The binder covers a mostly helical surface of a YlxR family protein from Chloroflexota, along with a neighbouring strand and loop. This surface mixes arginines, glutamines and a glutamate with small nonpolar patches. All structures and binding effects described here are computed, and none has been measured in the laboratory.

Target sequence: MTRSTAKSKKSKRKPRHVPKRTCVGCRRVDEKRALIRVVRRPDGVFVDPTGKMPGRGAYLHDDPACWERGLQGALARALKTELTTEDQQRLQTFAATLKAHPAEEPDA

Starting antibody Fv: VH: EVTLKESGPALVKPTQTLTLTCTFSGFSFSKDMASVGWIRQPPGKALEWLANIYAFDSKVYNPSLKNRLTISKDTSKNQVVLTMTNMDPVDTATYYCARNPDLGIKVWGQGTMVTVSS VL: DIQMTQSPSSLSASVGDRVTITCLASEDIGDYLAWYQQKPGKAPKLLIYAADSLESGVPSRFSGSGSGTDYTLTISSLQPEDFATYYCQQSFGLVYTFGGGTKVEIK

Structure prediction before any mutation:
Amino acid sequence: MTRSTAKSKKSKRKPRHVPKRTCVGCRRVDEKRALIRVVRRPDGVFVDPTGKMPGRGAYLHDDPACWERGLQGALARALKTELTTEDQQRLQTFAATLKAHPAEEPDA
Amino acid sequence: EVTLKESGPALVKPTQTLTLTCTFSGFSFSKDMASVGWIRQPPGKALEWLANIYAFDSKVYNPSLKNRLTISKDTSKNQVVLTMTNMDPVDTATYYCARNPDLGIKVWGQGTMVTVSS
Amino acid sequence: DIQMTQSPSSLSASVGDRVTITCLASEDIGDYLAWYQQKPGKAPKLLIYAADSLESGVPSRFSGSGSGTDYTLTISSLQPEDFATYYCQQSFGLVYTFGGGTKVEIK
């Protein structure tokens, strides 16, 4: 039986939606879950591990190379704010916990 | 006050390797999460970016020159070093180092002219 | 690589003129664009960063505008010290590229 007997066309299965974001450090697109969200809030700029904190967000890979570019200005620009001394210290302390990943070789 | 100063040879023969040193003061790679880059300008021509080095020793190279360029830093000497292999007369240019080249370069070195000639 | 097409390559103008210089990026660069002024024998000087943000100490007659692929530097009333070569630069990609330059000459 009998699902094959329906004369109406089965609705086509929608492609699985995979949210993607651009890393502000390397500017490559990746799946959102592979990126760390940083959020601007009224009281400062914070790492957002759940991705659910309200506020303007920006995304970085969990790679120190991406965070180096982020902390030099890319985060401030994407969040449309200056980073305070406290913000910088908080974010640099977090970045220091990251381990470098083997870099993808750039295409020749 | 942040400063950068380029040093190296004024004249290099074709096929030789160029070594340039950028000596900086007024910032620290780790303390300021800084980066240093190299830019060159052939006489009468446009600026061309060459390479960056970052606080955690990440490096990015201009892919058209990648096989010829090596960038490194010695934080104990406040120096960044660029080497460029197999020099050719078309590489004749003024070479600049610059702090934090990512979102607009506020501080440039004075530049050093390198001529590649027999 | 993201290519920057800067125009015009040169222009002649008089003191007091409004001057407009354009850069076209080969792809969307998300306002990661800077403008520099360079005088002969000198290093470039930053004028505008983030497409429209004026660098500290730069006169307000300089302004930047545009988005996406199209960007413009405007000098609202040209002064004698503004005769120079101007460059745009993108820093959106991993490879930074400059425009070919615009030489602004006295008429």

Binder residues are marked VH or VL, and unmarked residues belong to the target. Numbering is sequential along each chain.

Trial 1 makes three substitutions: V to D at position 60 of VH, and L to Y at position 94 and Y to F at position 96 of VL. The starting design has no reliable placement on the target, so the old contacts are unknown. The combination is predicted to be deleterious. The variant cannot be placed either, which leaves the result unexplained.

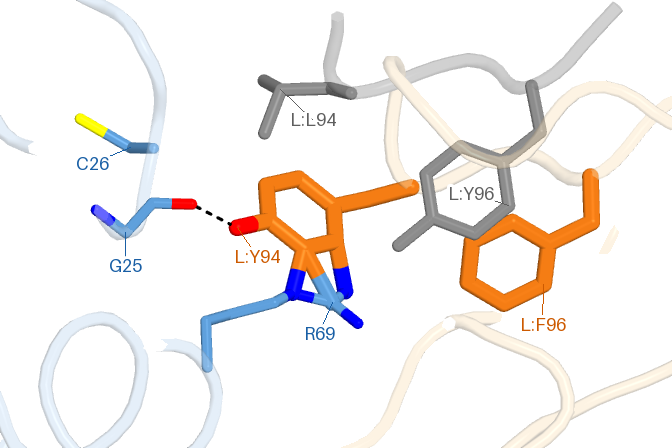
VL L to Y at position 94 and Y to F at position 96 near G25, C26 and R69, with old side chains gray, new ones orange and target residues blue. Only one of the repeated predictions is pictured each time, with dashes for its possible hydrogen bonds; the text follows the consensus of the predictions, so the two can differ.

Trial 2 changes G to Y at position 30 of VL, in CDR-L1, again with no known contacts. The predicted effect is deleterious. A large ring replaces a flexible glycine, but there is no dependable pose to show whether that matters.

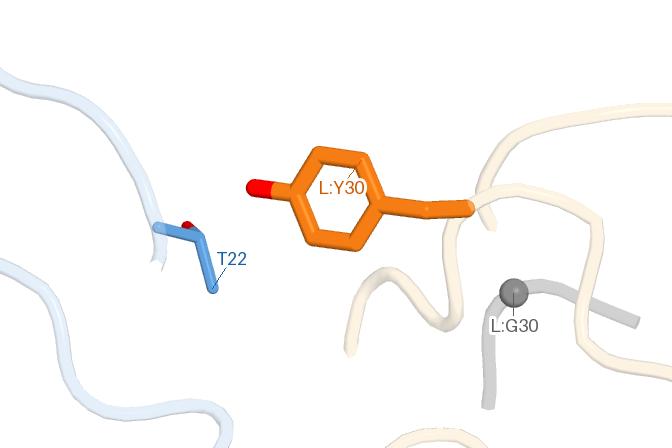
VL G to Y at position 30, with T22.

Trial 3 changes F to E at position 92 of VL, a CDR-L3 residue whose partners are also uncertain. This is predicted to be deleterious, and the start remains the running best. The charged variant has no trustworthy contacts to explain why.

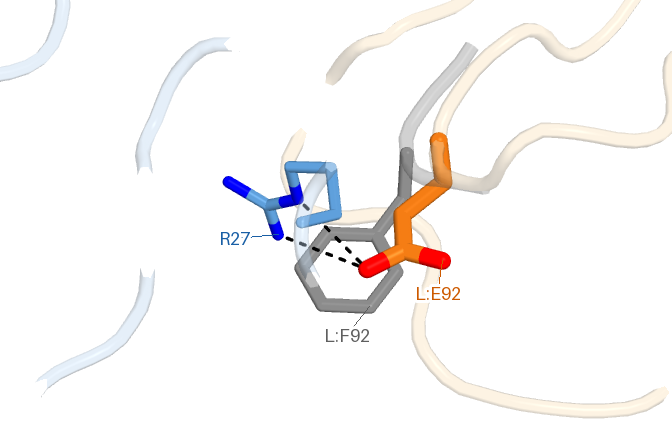
VL F to E at position 92, with R27.

Trial 4 changes S to L at position 30 of VH, in CDR-H1, where the serine has no assignable contacts. The substitution is predicted to be strongly beneficial and is carried forward. The Fv now takes a definite pose, yet VH L30 only grazes Q92. So little contact does not explain the gain, though leucine may help by shaping the loop.

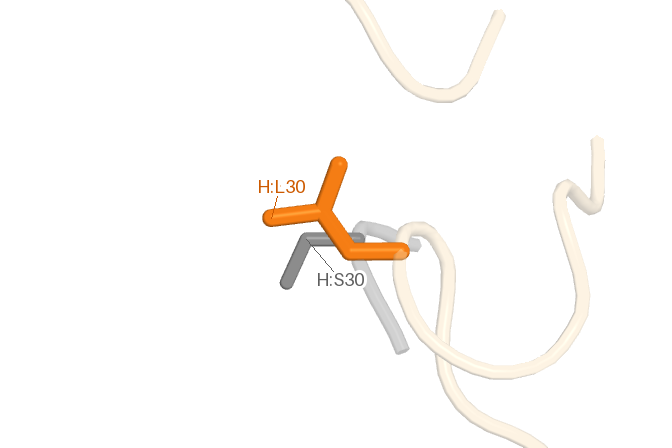
VH S to L at position 30, with no target residue near enough to draw.

Trial 5 pairs L to F at position 30 of VH with S to F at position 91 of VL. The leucine brushes Q92, and the serine has a backbone hydrogen bond to R27. Together they are predicted to be strongly deleterious. Both new residues keep those contacts, but the pose shifts: VL G93 gains a backbone hydrogen bond to R69, while VH D102 loses its salt bridge to R69 and VH L103 leaves G73. One or both rings may push the Fv out of position.

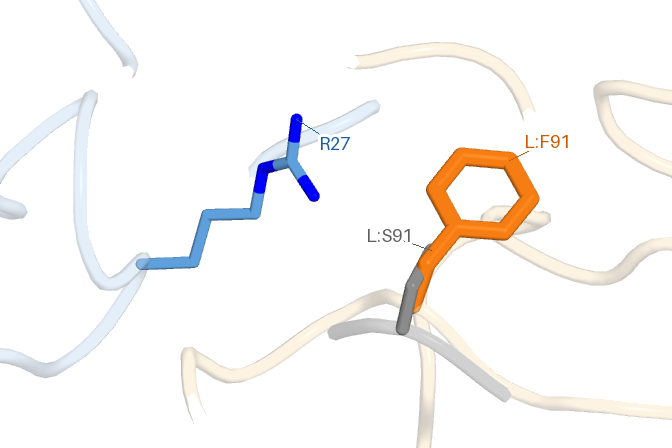
VL S to F at position 91 near R27, with the old binder laid onto the new pose.

Trial 6 changes M to V at position 33 of VH, plus G to S at position 30 and Y to F at position 32 of VL. VH M33 lies against E68, L71 and Q92, VL Y32 rests on R27 and R77, and VL G30 has no consistent partner. The set is predicted to be strongly deleterious, and no reliable pose remains. Short, branched valine may lack methionine's reach, although its effect is not isolated.

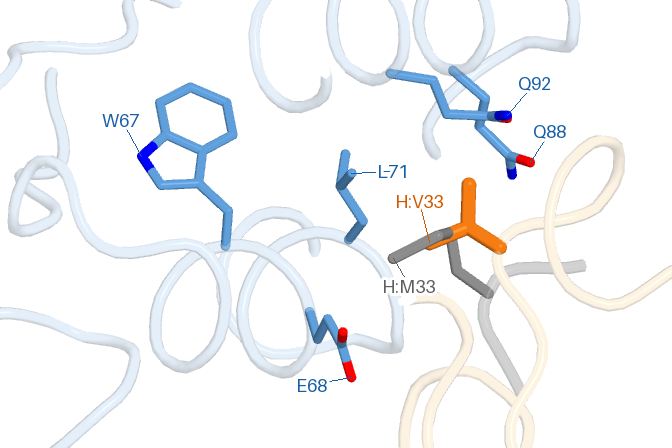
VH M to V at position 33, with W67, E68, L71, Q88 and Q92.

Trial 7 combines M to V at position 33 of VH with F to Y at position 92 of VL. The methionine touches E68, L71 and Q92, and the phenylalanine leans on R27. A strongly deleterious effect is predicted, and placement again becomes uncertain. The shared valine is the natural suspect, but neither trial tests it alone.

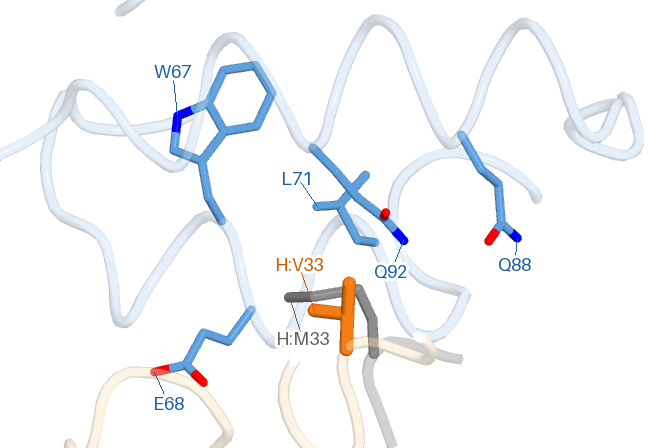
VH M to V at position 33 beside E68, L71 and Q92.

Trial 8 changes L to N at position 103 of VH and F to D at position 92 of VL, whose old side chains sit against G73 and R27 respectively. The pair is predicted to be strongly deleterious. No clear pose survives, perhaps because nonpolar packing is lost. Aspartate might seem a good partner for R27, but it does not rescue this pair.

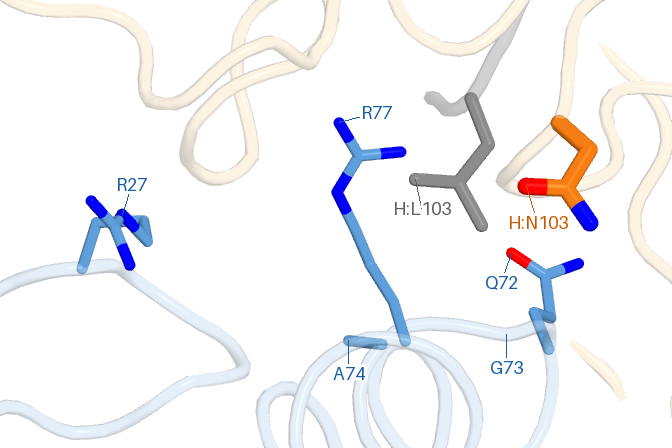
VH L to N at position 103, with R27, Q72, G73, A74 and R77.

Trial 9 changes F to L at position 56 of VH, with S to V at position 91 and Y to W at position 96 of VL. VH F56 covers P64, E68 and A95 and has a backbone hydrogen bond to E68. VL S91 has one to R27, and VL Y96 just reaches R69. Predicted to be beneficial, this variant becomes the running best.

VH L56 keeps E68 and A95 but releases P64, VL V91 adds a backbone hydrogen bond to R69, and VL W96 still only skims R69. Backbone hydrogen bonds also form from VH M33 to Q72 and from VH A55 to E68, and VH S58 settles against A65. In exchange, VH D102 loses its R69 salt bridge, VH L103 leaves G73 and VL Y32 leaves R77. Closer seating of the loop backbones may explain the gain, which no single substitution can claim.

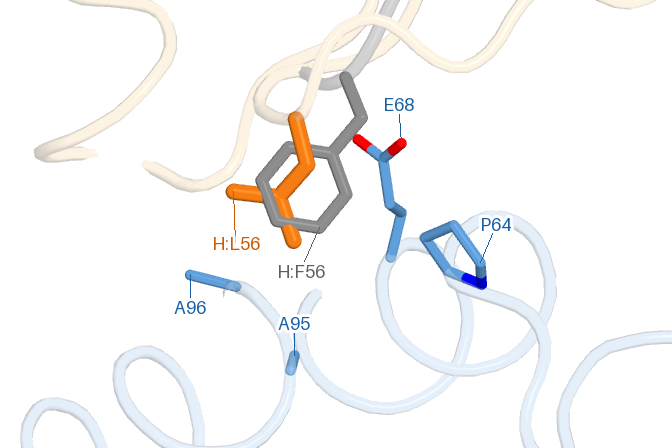
VH F to L at position 56, with P64, E68, A95 and A96.

Trial 10 changes S to D at position 35 and L to I at position 56 of VH, and V to L at position 91 of VL. VH S35 hydrogen-bonds to Q72, VH L56 contacts E68 and A95, and VL V91 has backbone bonds to R27 and R69. The result is predicted to be strongly deleterious, with no dependable placement. Burying a charge beside Q72 could be costly, as could either change in side-chain shape.

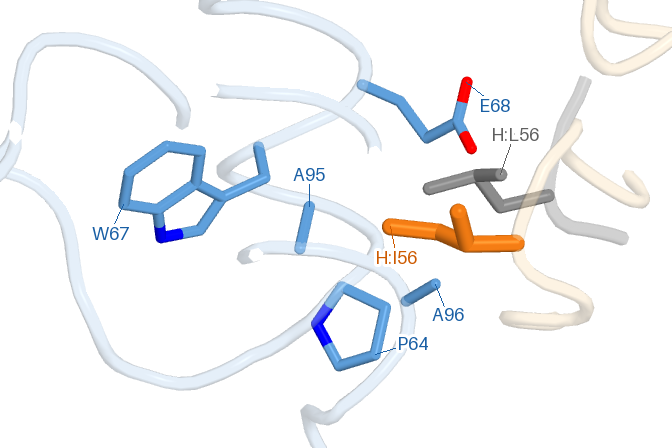
VH L to I at position 56, with P64, W67, E68, A95 and A96.

Trial 11 changes D to S at position 102 of VH and Y to L at position 32 of VL. The aspartate, in CDR-H3, forms salt bridges with R27 and R77 and touches Q72, while the tyrosine lies on R27. This pair is predicted to be strongly deleterious. The Fv docks differently, with VH S102 grazing G73, A76, R77 and E82, and VL L32 against R77. Losing the negative charge plausibly removes an anchor.

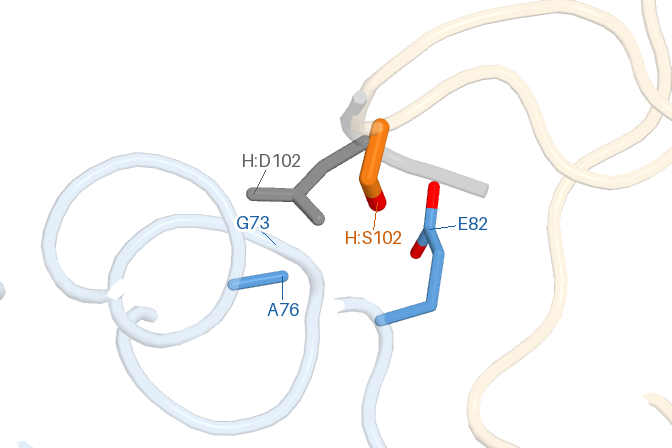
VH D to S at position 102 near G73, A76 and E82, with the old binder laid onto the new pose.

Trial 12 changes L to Y at position 56 and S to Y at position 58 of VH, and V to Y at position 91 of VL. VH L56 meets E68 and A95, VH S58 packs and hydrogen-bonds with A65 and E68, and VL V91 bonds to R27 and R69. The tyrosines are predicted to be strongly deleterious. The pose is no longer defined, possibly because the rings crowd loops that approach the target closely.

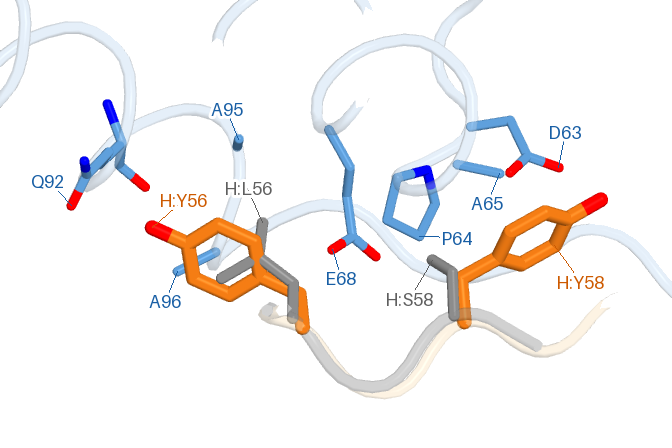
VH S to Y at position 58 and L to Y at position 56 near P64, A65, E68 and A95, with the variant laid onto the earlier pose.

Trial 13 changes P to N at position 101 of VH and Y to F at position 32 of VL. The proline lightly touches Q72, and the tyrosine rests on R27. The pair is predicted to be beneficial, and both substitutions enter the running best. The new residues keep those contacts, while VH D102 gains a backbone hydrogen bond to R27 and packing against R69. Removing proline may let its neighbour adjust, though dropping the tyrosine hydroxyl could also contribute.

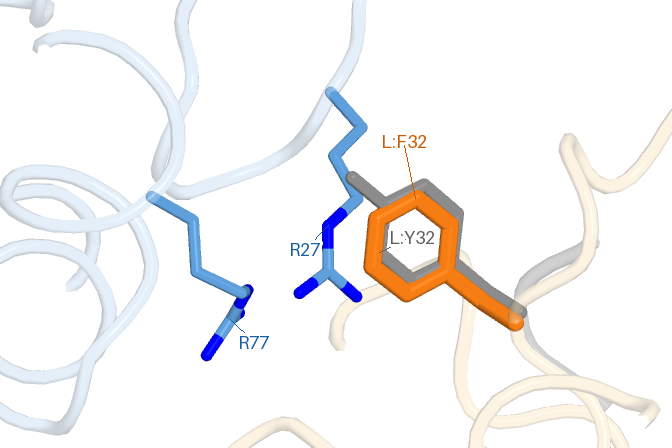
VL Y to F at position 32, with R27 and R77.

Trial 14 changes L to H at position 30 and Y to R at position 54, both in VH. The leucine by now has a backbone hydrogen bond to Q92, and the tyrosine lies across E68, R69 and Q72. Their replacement is predicted to be strongly deleterious and leaves no reliable pose. R69 may repel the new arginine, but the histidine's share is unknown.

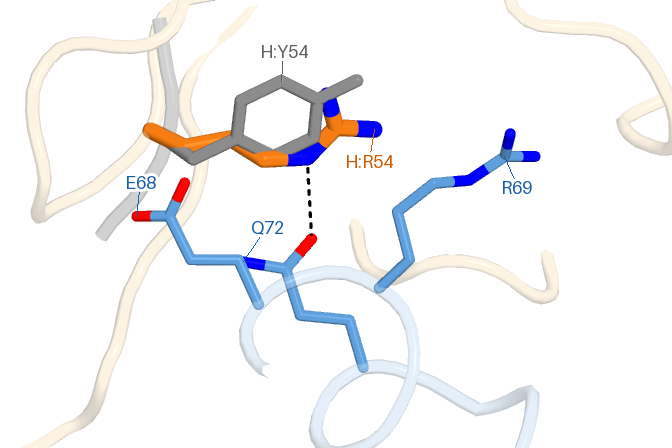
VH Y to R at position 54, with E68, R69 and Q72.

Trial 15 changes F to Y at position 92 of VL. The phenylalanine lies against R27 and R28 and has backbone hydrogen bonds to R27 and R69. The added hydroxyl is predicted to be deleterious. VL Y92 keeps those bonds and adds one to the backbone of R27, but no longer packs against R28. VL E27 loses its salt bridge to R28, and backbone bonds from VH D57 to E68 and VH D102 to R27 disappear. A nonpolar ring seems to fit better here, consistent with the glutamate and aspartate variants.

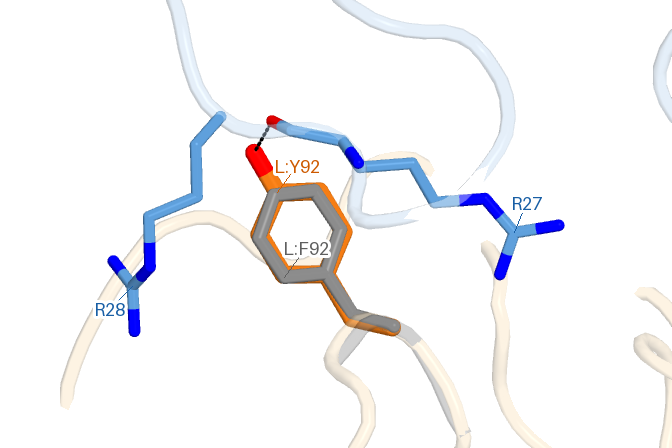
VL F to Y at position 92, with R27 and R28.

The best design overall comes from trial 13. It carries VH L30, VH L56, VH N101, VL F32, VL V91 and VL W96, together predicted to be strongly beneficial relative to the start, and its interface is modelled with confidence.

Final sequence: VH: EVTLKESGPALVKPTQTLTLTCTFSGFSFLKDMASVGWIRQPPGKALEWLANIYALDSKVYNPSLKNRLTISKDTSKNQVVLTMTNMDPVDTATYYCARNNDLGIKVWGQGTMVTVSS VL: DIQMTQSPSSLSASVGDRVTITCLASEDIGDFLAWYQQKPGKAPKLLIYAADSLESGVPSRFSGSGSGTDYTLTISSLQPEDFATYYCQQVFGLVWTFGGGTKVEIK

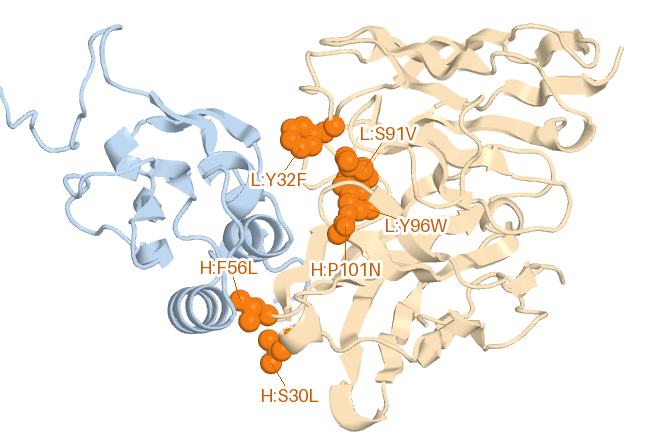
The final complex, with the target pale blue, the binder pale orange and side chains that differ from the start as orange spheres.

Around this target's arginines, the predictions favor an acid at VH 102 for R27 and R77, another at VL 27 for R28, and phenylalanine at VL 32 and VL 92. Along the helices, they favor a long, flexible side chain at VH 33, an aromatic ring at VH 54, and small hydrogen-bonding residues at VH 35 and VH 58. Leucine at VH 56 and valine at VL 91 accompany backbone bonds to E68 and to R27 and R69 respectively. Leucine is also preferred at VH 30, despite its light contact.

The predictions disfavor polar replacements at VL 92 and tyrosine at VL 30. On the weaker evidence of combined substitutions, they also argue against rings at VL 91 or VH 58, valine at VH 33, positive charge at VH 54, a polar residue at VH 103 and loss of the charge at VH 102.